# Side-chain swaps in a minibinder against a HIT domain-containing protein

The binder covered a surface of the target, a HIT domain-containing protein, where a helix, neighbouring strands and a loop came together, mixing nonpolar side chains with charged ones. All structures and binding effects described here were computed with a model rather than measured.

Target sequence: MHWKENRIKSAKNDTIRMVIKELKGSYVVFGDVQFLPGYCVLLPKREVRLLNDLTLEERQDYLLDMSFVGDAMMKALKPTRVNYEILGNKDYFLHAHLFQRYEWEDESVRYMPVWAYDASNWSNEETAYDSDKHDEIRNKIKNELEQLYNI

Starting binder, a helical protein of 80 residues: MTAEEIKDYLEEENRDFRENGGSPRPFLDNLYDAIMEFSGEDIEVVEELVEALEEEQEENPDLSIVLFIARGVLRELRRR

Here is the predicted structure of the unmutated complex.
Amino acid sequence: MHWKENRIKSAKNDTIRMVIKELKGSYVVFGDVQFLPGYCVLLPKREVRLLNDLTLEERQDYLLDMSFVGDAMMKALKPTRVNYEILGNKDYFLHAHLFQRYEWEDESVRYMPVWAYDASNWSNEETAYDSDKHDEIRNKIKNELEQLYNI
Amino acid sequence: MTAEEIKDYLEEENRDFRENGGSPRPFLDNLYDAIMEFSGEDIEVVEELVEALEEEQEENPDLSIVLFIARGVLRELRRR
């Protein structure tokens, strides 16, 4: 009985905790797969199809937020670099992928775009987002963002 | 409730959140719970809700986070 109730409560918590922080022009959320730990998606405030649909002020805030999330990732998780990708060909709405890239990645994909990873990684339940498993990463990124924006 | 009625409720909640300086966490909790309760946990109603919200993307401030939560609910219902 308690395991079903815990699972239902955990499912809501997983969705809510994916939201790391509201920023000036965006929301930073976890990606639903974490085979590259710390993978985040940057959502605009207003739902638009393209980056170019944002007003200049909205776009300035959104893009600056994106760079600050990158700064927080570099400090929190110390990747080699962050890949910033605004695509939208399949999911036709504005969102930016922020992938940390690590020296421990397999050599066959380390220097390639993330999309060169085998498709099975995107459905691997062992690396799916889990609010308890990724709580430490969430807090590290959130804390670094708070330091950047406490001006 | 119908998907359209749920959509209208969520848009009012978002407006109230912004106009009254609400805290993000209670707002997110309210969105999730409202969608679950008002849809009666009916996948088809939540699917219609998401479609309705997607149609009004450019007109509503902060709709992206509402959509994110709605899609999270849909994902959970499909898993059951």
């Amino acid at each position: 009985m308690h395991w079903k109730e815990n699972r239902i409560k955990s499912a809501k918590n997983d969705t809510i905790r994916m939201v790391i922080k509201e920023l000036k022009g965006s929301y930073v959320v976890f990606g639903d797969v974490q085979f590259l730990p710390g993978y985040c998606v940057l959502l605009p405030k207003r739902e638009v199809r393209l980056l170019n649909d944002l007003t200049l002020e909205e776009r300035q805030d959104y893009l600056l937020d994106m760079s600050f999330v990158g700064d927080a990732m570099m400090k929190a998780l110390k990747p080699t670099r962050v890949n910033y990708e605004i695509l939208g060909n399949k999911d036709y709405f504005l969102h930016a992928h922020l992938f940390q890239r690590y020296e421990w990645e397999d050599e066959s994909v380390r220097y390639m775009p993330v999309w060169a990873y085998d498709a099975s990684n995107w459905s691997n339940e062992e690396t799916a987002y889990d609010s308890d498993k990724h709580d430490e990463i969430r807090n590290k990124i959130k804390n670094e963002l708070e330091q950047l924006y406490n001006i | 409730m119908t998907a359209e009625e749920i959509k209208d409720y969520l848009e009012e909640e978002n407006r109230d959140f912004r106009e009254n300086g609400g805290s993000p966490r209670p707002f997110l909790d309210n969105l999730y719970d409202a969608i679950m309760e008002f849809s009666g946990e009916d996948i088809e109603v939540v699917e219609e809700l998401v479609e309705a919200l997607e149609e009004e993307q450019e007109e509503n401030p902060d709709l992206s986070i509402v959509l994110f939560i709605a899609r999270g609910v849909l994902r959970e219902l499909r898993r059951r």

Each mutant was made from the working design, the best one so far, and compared with it. Swaps always refer to the binder, and target residues are identified as such.

1. Arg25→Asp with Ser64→Val ranked far better than the start. In helix 2, Arg25 had touched target Ile16 but lain near the like charge of target Arg17, whereas Asp25 formed salt bridges with target Arg17 and Arg138. In helix 4, valine traded serine's hydrogen bonds to the target backbone for packing against target Tyr27, Lys45 and Arg46. Either charge matching or packing could have brought the gain, and both swaps were kept.

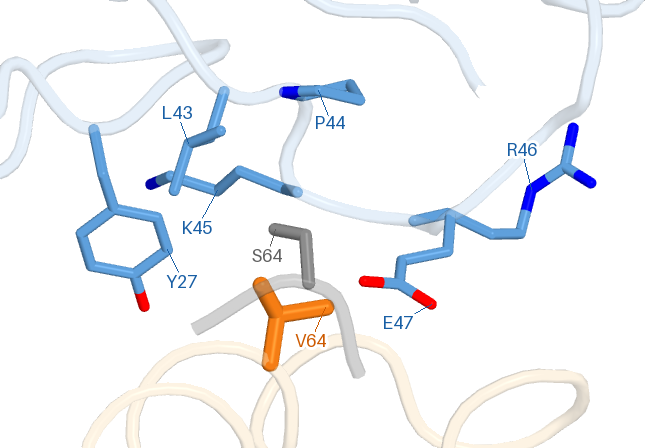
Ser64→Val, with the old side chain gray, the new one orange, and target Tyr27 and Leu43 through Glu47 blue. In every panel, a dashed line is a polar contact in that particular model; the discussion ignores those that don't recur across predictions.

2. Val64→Ile and Ile65→Arg made predicted binding far weaker. The mutant could not be placed reliably, so its contacts were unknown. Ile65 had rested against target Val19 and Tyr27, a largely nonpolar spot that probably suited a long, charged arginine poorly.

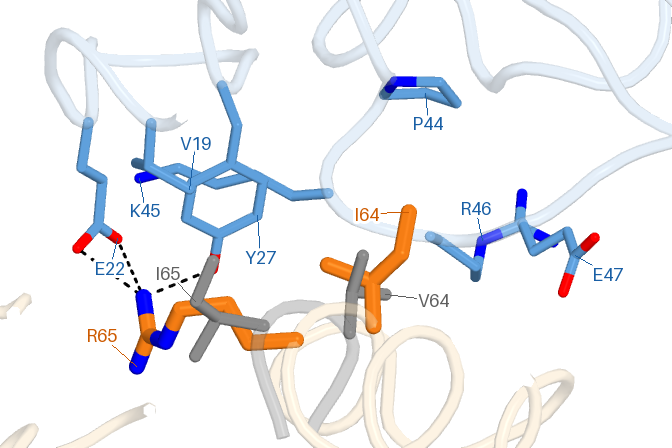
Val64→Ile and Ile65→Arg near target Val19, Glu22, Tyr27 and Lys45.

3. The mutant with Leu67→Asp and Phe68→Tyr, both in helix 4, was far inferior by the score. Leu67 had only grazed target Glu47, and aspartate put a like charge beside it. Tyr68 kept phenylalanine's contacts with target Val19, Val29 and Leu43 but lost target Met18, while binder Gln57 let go of target Glu47. Charge repulsion and a hydroxyl in a nonpolar patch were both plausible costs.

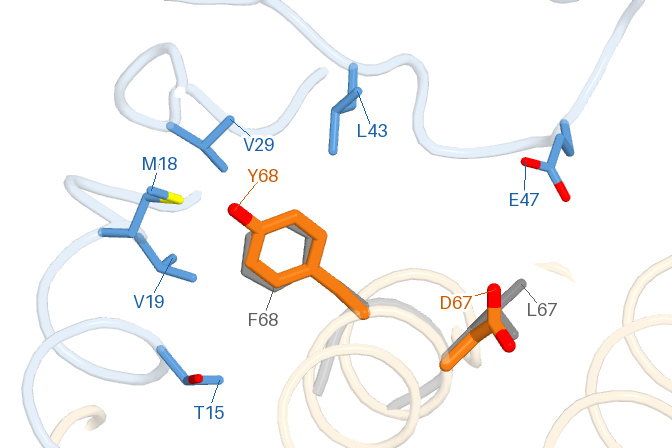
Leu67→Asp and Phe68→Tyr with target Met18, Val19, Val29, Leu43 and Glu47.

4. Asp25→Pro plus Asp29→Glu, in helix 2, ranked worse. Proline gave up the salt bridges to target Arg17 and Arg138. Glu29 still lay against target Lys12 and Ile16 but lacked aspartate's salt bridge to that lysine. The loss of charge pairing probably outweighed the new contacts made by binder Pro61 and Val64.

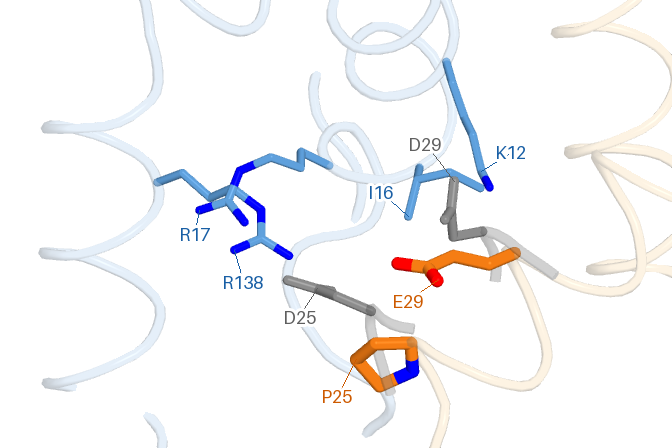
Asp25→Pro and Asp29→Glu with target Lys12, Ile16, Arg17 and Arg138.

5. Pairing Asp29→Glu with Val64→Thr left predicted binding about the same, and neither swap was kept. Glu29 lost target Lys12 and touched only target Ile16. Threonine, shaped much like valine, stayed against target Tyr27 and Lys45, losing target Arg46 but hydrogen bonding to the lysine's backbone. Both swaps may have been mild, or their effects may have cancelled.

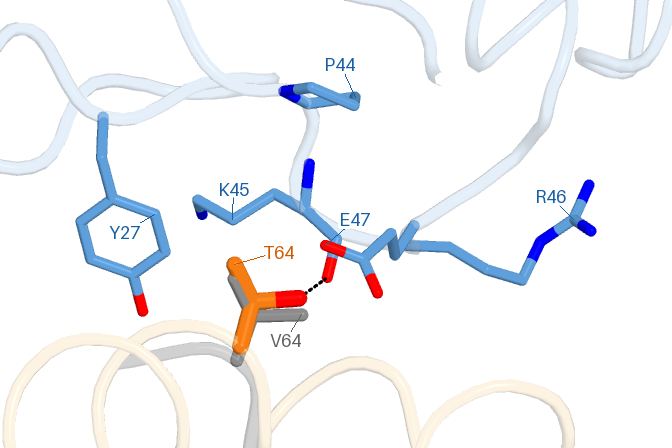
Val64→Thr beside target Tyr27 and Pro44 through Glu47.

6. With Tyr32→Trp and Val64→Lys, the design ranked far worse. In helix 2, tryptophan kept target Lys12 and Thr15 but lost tyrosine's contact with target Ile16. Lys64 gained a salt bridge to target Glu47, yet left target Lys45 and Arg46. Binder Leu28 and Phe68 also lost nonpolar contacts, suggesting that the new charge pair could not pay for disturbed packing.

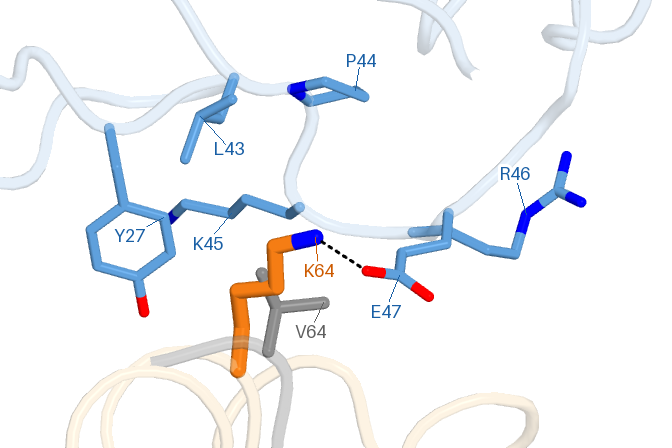
Val64→Lys with target Tyr27 and Leu43 through Glu47.

7. Predicted binding was far weaker after Arg18→Val and Ile65→Val. Arg18, in helix 1, had made a salt bridge to target Glu22 and a hydrogen bond to target Tyr27, and valine made no lasting contact in its place. The shortened residue 65 held target Tyr27 but no longer reached target Val19. Either loss of reach could have mattered.

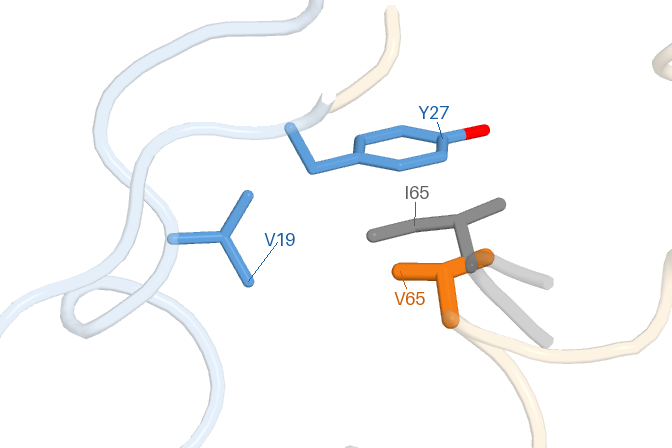
Ile65→Val next to target Val19 and Tyr27.

8. Leu67→Ile and Arg71→Val, in helix 4, ranked about level with the working design and were not adopted. Neither new side chain held a contact with the target. Arg71's salt bridge to target Glu47 thus seemed dispensable, although a new hydrogen bond from binder Gln57 to that glutamate may have compensated.

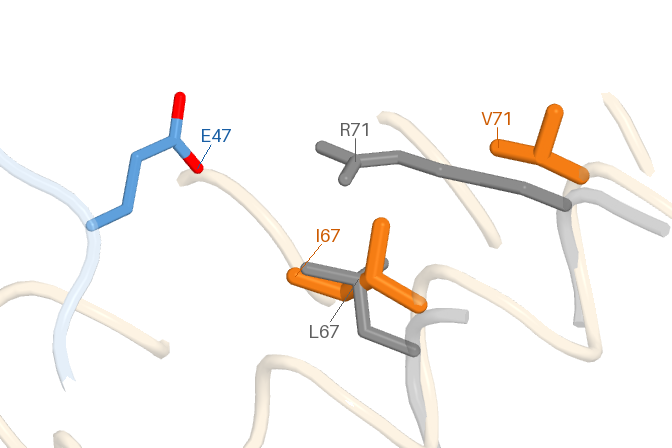
Leu67→Ile and Arg71→Val with target Glu47.

9. Gln57→Met combined with Val64→Thr was inferior by the score. In helix 3, methionine still touched target Glu47 but could not replace glutamine's hydrogen bond to its backbone. Thr64 hydrogen bonded to the backbone of target Pro44 and Lys45. Since threonine had been tolerated in mutant 5, methionine was the likelier cause, though it was not tested alone.

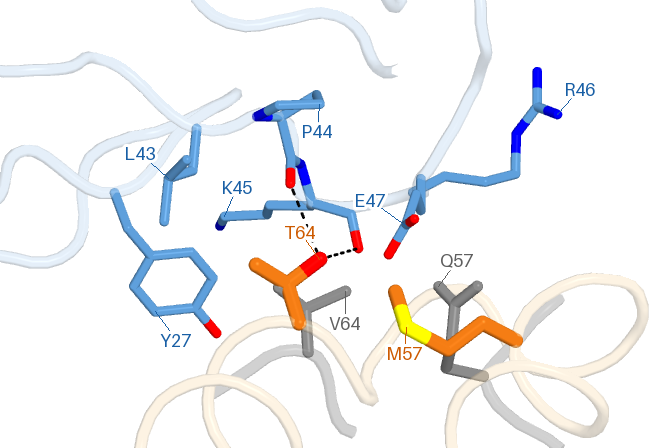
Gln57→Met and Val64→Thr near target Tyr27 and Leu43 through Glu47.

10. Val64→Glu and Ile69→Tyr ranked far worse. No dependable pose emerged to explain why. Val64 had lain against target Tyr27, Lys45 and Arg46, and Ile69, also in helix 4, against target Ile16. A charge at the first site or a bulky ring at the second may have been hard to accommodate.

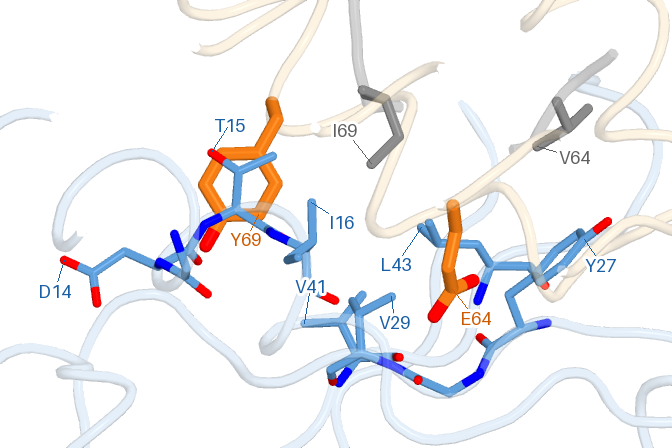
Val64→Glu and Ile69→Tyr laid onto the working design's pose, with target Thr15, Ile16, Tyr27 and Leu43.

11. Phe68→Val with Glu76→Val gave essentially unchanged predicted binding, so the working design stayed. Val68 only brushed target Val19 and Leu43, where the ring had also reached target Met18 and Val29. Further along helix 4, Val76 kept target Ala11 but lost the salt bridge to target Arg7. The contacts did not explain why these losses cost so little.

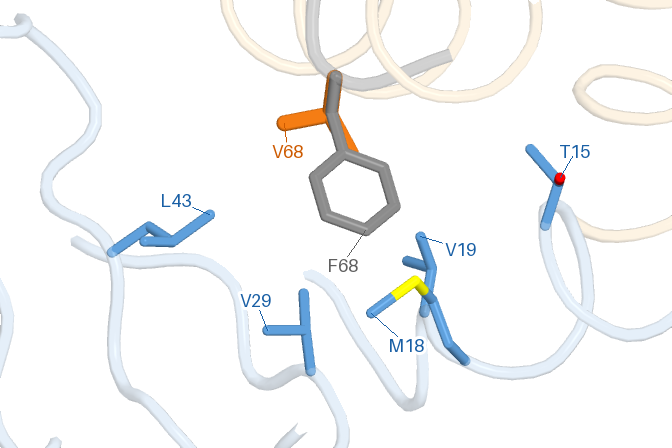
Phe68→Val with target Thr15, Met18, Val19, Val29 and Leu43.

12. The helix 1 swaps Glu11→Val and Phe17→Tyr ranked better, and both were carried forward. Residue 11 had no steady contact before or after, but tyrosine added a hydrogen bond to target Glu22 where phenylalanine had made no lasting contact. That bond was a plausible source of the gain, although binder Asp25 also switched from target Arg17 and Arg138 to target Lys142, and binder Pro61 gained a backbone hydrogen bond with target Glu47.

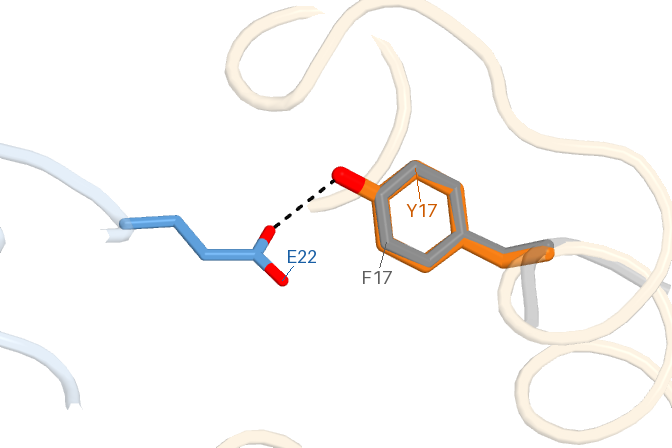
Phe17→Tyr beside target Glu22, with the old binder laid onto the new pose.

13. Asp29→Ser and Tyr32→Arg led to far weaker predicted binding. The mutant's placement was uncertain, but the swaps removed an acid paired with target Lys12 and a ring lying across target Lys12, Thr15 and Ile16. Arginine may also have been repelled by that lysine.

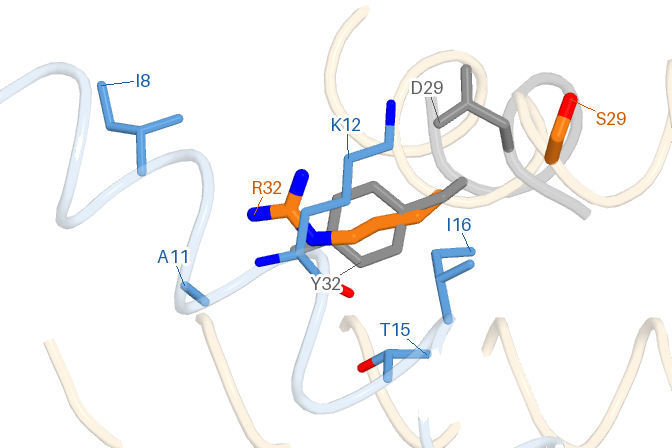
Asp29→Ser and Tyr32→Arg laid onto the working design's pose, with target Lys12, Thr15 and Ile16.

14. Val64→Pro together with Phe68→Tyr was far inferior by the score. Proline exchanged target Leu43 for Lys45, while tyrosine kept the ring's packing and added a hydrogen bond to the backbone of target Phe30. These contacts did not account for the drop. Proline may have constrained the backbone, or burying the hydroxyl may have been costly, as suspected in mutant 3.

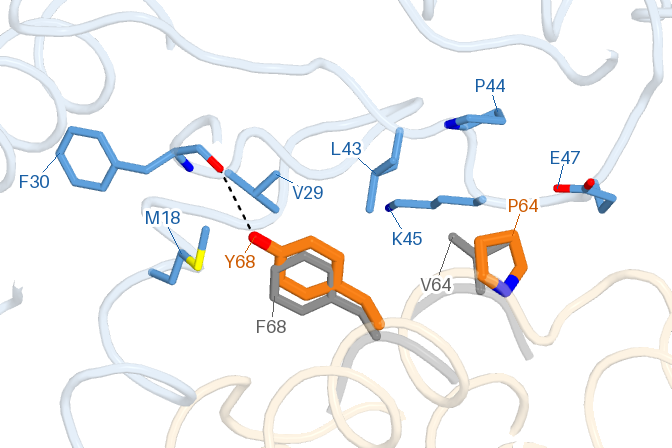
Val64→Pro and Phe68→Tyr with target Met18, Val29, Phe30, Leu43 and Lys45.

15. Pro61→Trp and Ile65→Trp ranked far worse. In the loop before helix 4, Trp61 still touched target Arg46 but lost the backbone hydrogen bond to target Glu47. Trp65 spread beyond target Val19 and Tyr27 onto target Glu22 and Val29, and binder Tyr17 lost its bond to that glutamate. The large rings probably crowded out useful interactions.

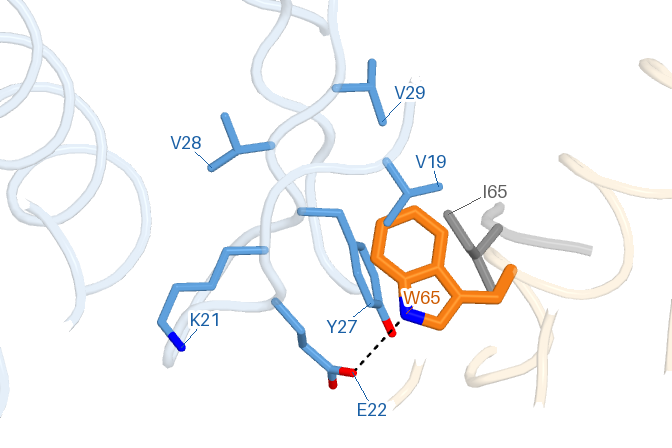
Ile65→Trp among target Val19, Lys21, Glu22, Tyr27 and Val29.

16. Pro24→Leu and Leu28→Ile, in helix 2, made predicted binding stronger, and both joined the working design. Proline had scarcely reached target Glu22, whereas leucine settled against target Lys21 and Glu22. Ile28 kept target Val19 and added target Ile16. Broader packing probably helped, since even charged side chains offer nonpolar stems, but the share of each swap was unknown.

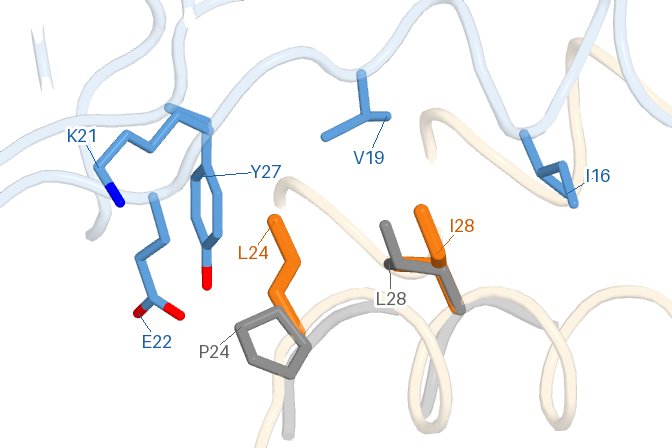
Pro24→Leu and Leu28→Ile with target Ile16, Val19, Lys21 and Glu22.

17. The mutant bearing Leu24→Gln and Tyr32→Asp ranked far worse. Glutamine lost the packing on target Lys21 and Glu22. Asp32 kept target Thr15 and Ile16, hydrogen bonding to the latter's backbone, but left target Lys12. The binder shifted, and its Asp25, Asp29 and Asp33 lost their salt bridges, suggesting that the replaced side chains had helped hold helix 2 in place.

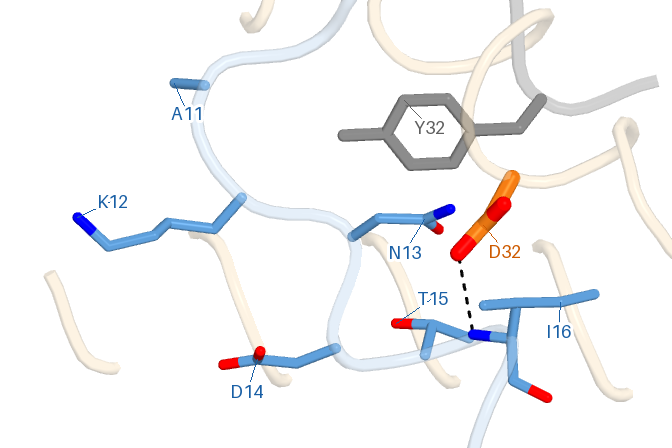
Tyr32→Asp beside target Ala11 through Ile16.

18. After Ile69→Thr and Gly72→Glu, in helix 4, predicted binding was far weaker. Threonine lost isoleucine's contact with target Thr15. Glycine's backbone hydrogen bond to that same residue gave way to packing by glutamate, whose charge lay near target Asp32. The binder moved, perhaps because this close approach left little room for a long acidic side chain.

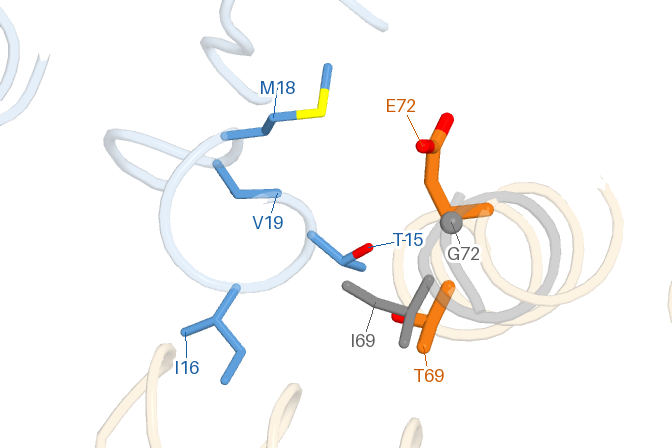
Ile69→Thr and Gly72→Glu with target Thr15, Ile16, Met18 and Val19.

Mutant 16 was the best overall and ranked far better than the start, with a confidently predicted interface. It carried Glu11→Val, Phe17→Tyr, Pro24→Leu, Arg25→Asp, Leu28→Ile and Ser64→Val.

Final sequence: MTAEEIKDYLVEENRDYRENGGSLDPFIDNLYDAIMEFSGEDIEVVEELVEALEEEQEENPDLVIVLFIARGVLRELRRR

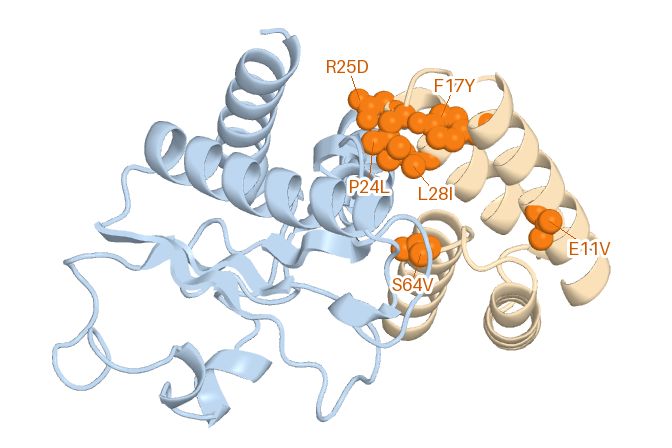
The final complex, with the target pale blue, the binder pale orange and the side chains that differ from the start as orange spheres.

Because swaps came in pairs, the preferences at single positions remained inferences. The predictions favored medium-sized nonpolar side chains at binder positions 24, 28, 64, 65 and 69, covering target Thr15, Ile16, Val19, Lys21, Tyr27 and Leu43, with binder Tyr32 lying along the target helix. Around that packing, they favored binder aspartates at 25, 29 and 33 facing target Arg138, Lys142 and Lys12, binder Tyr17 bonding to target Glu22, and binder Gln57 and Pro61 beside target Glu47. Threonine at binder position 64 and valine at 68, 71 or 76 were tolerated in the pairs tried.

The predictions disfavored mutants with a charge at binder positions 32, 64 or 65, an acid at 67 or in place of Gly72, tryptophan at 32, 61 or 65, proline at 64, or tyrosine at 68. Overall, they favored close nonpolar fit bordered by complementary charges over added bulk.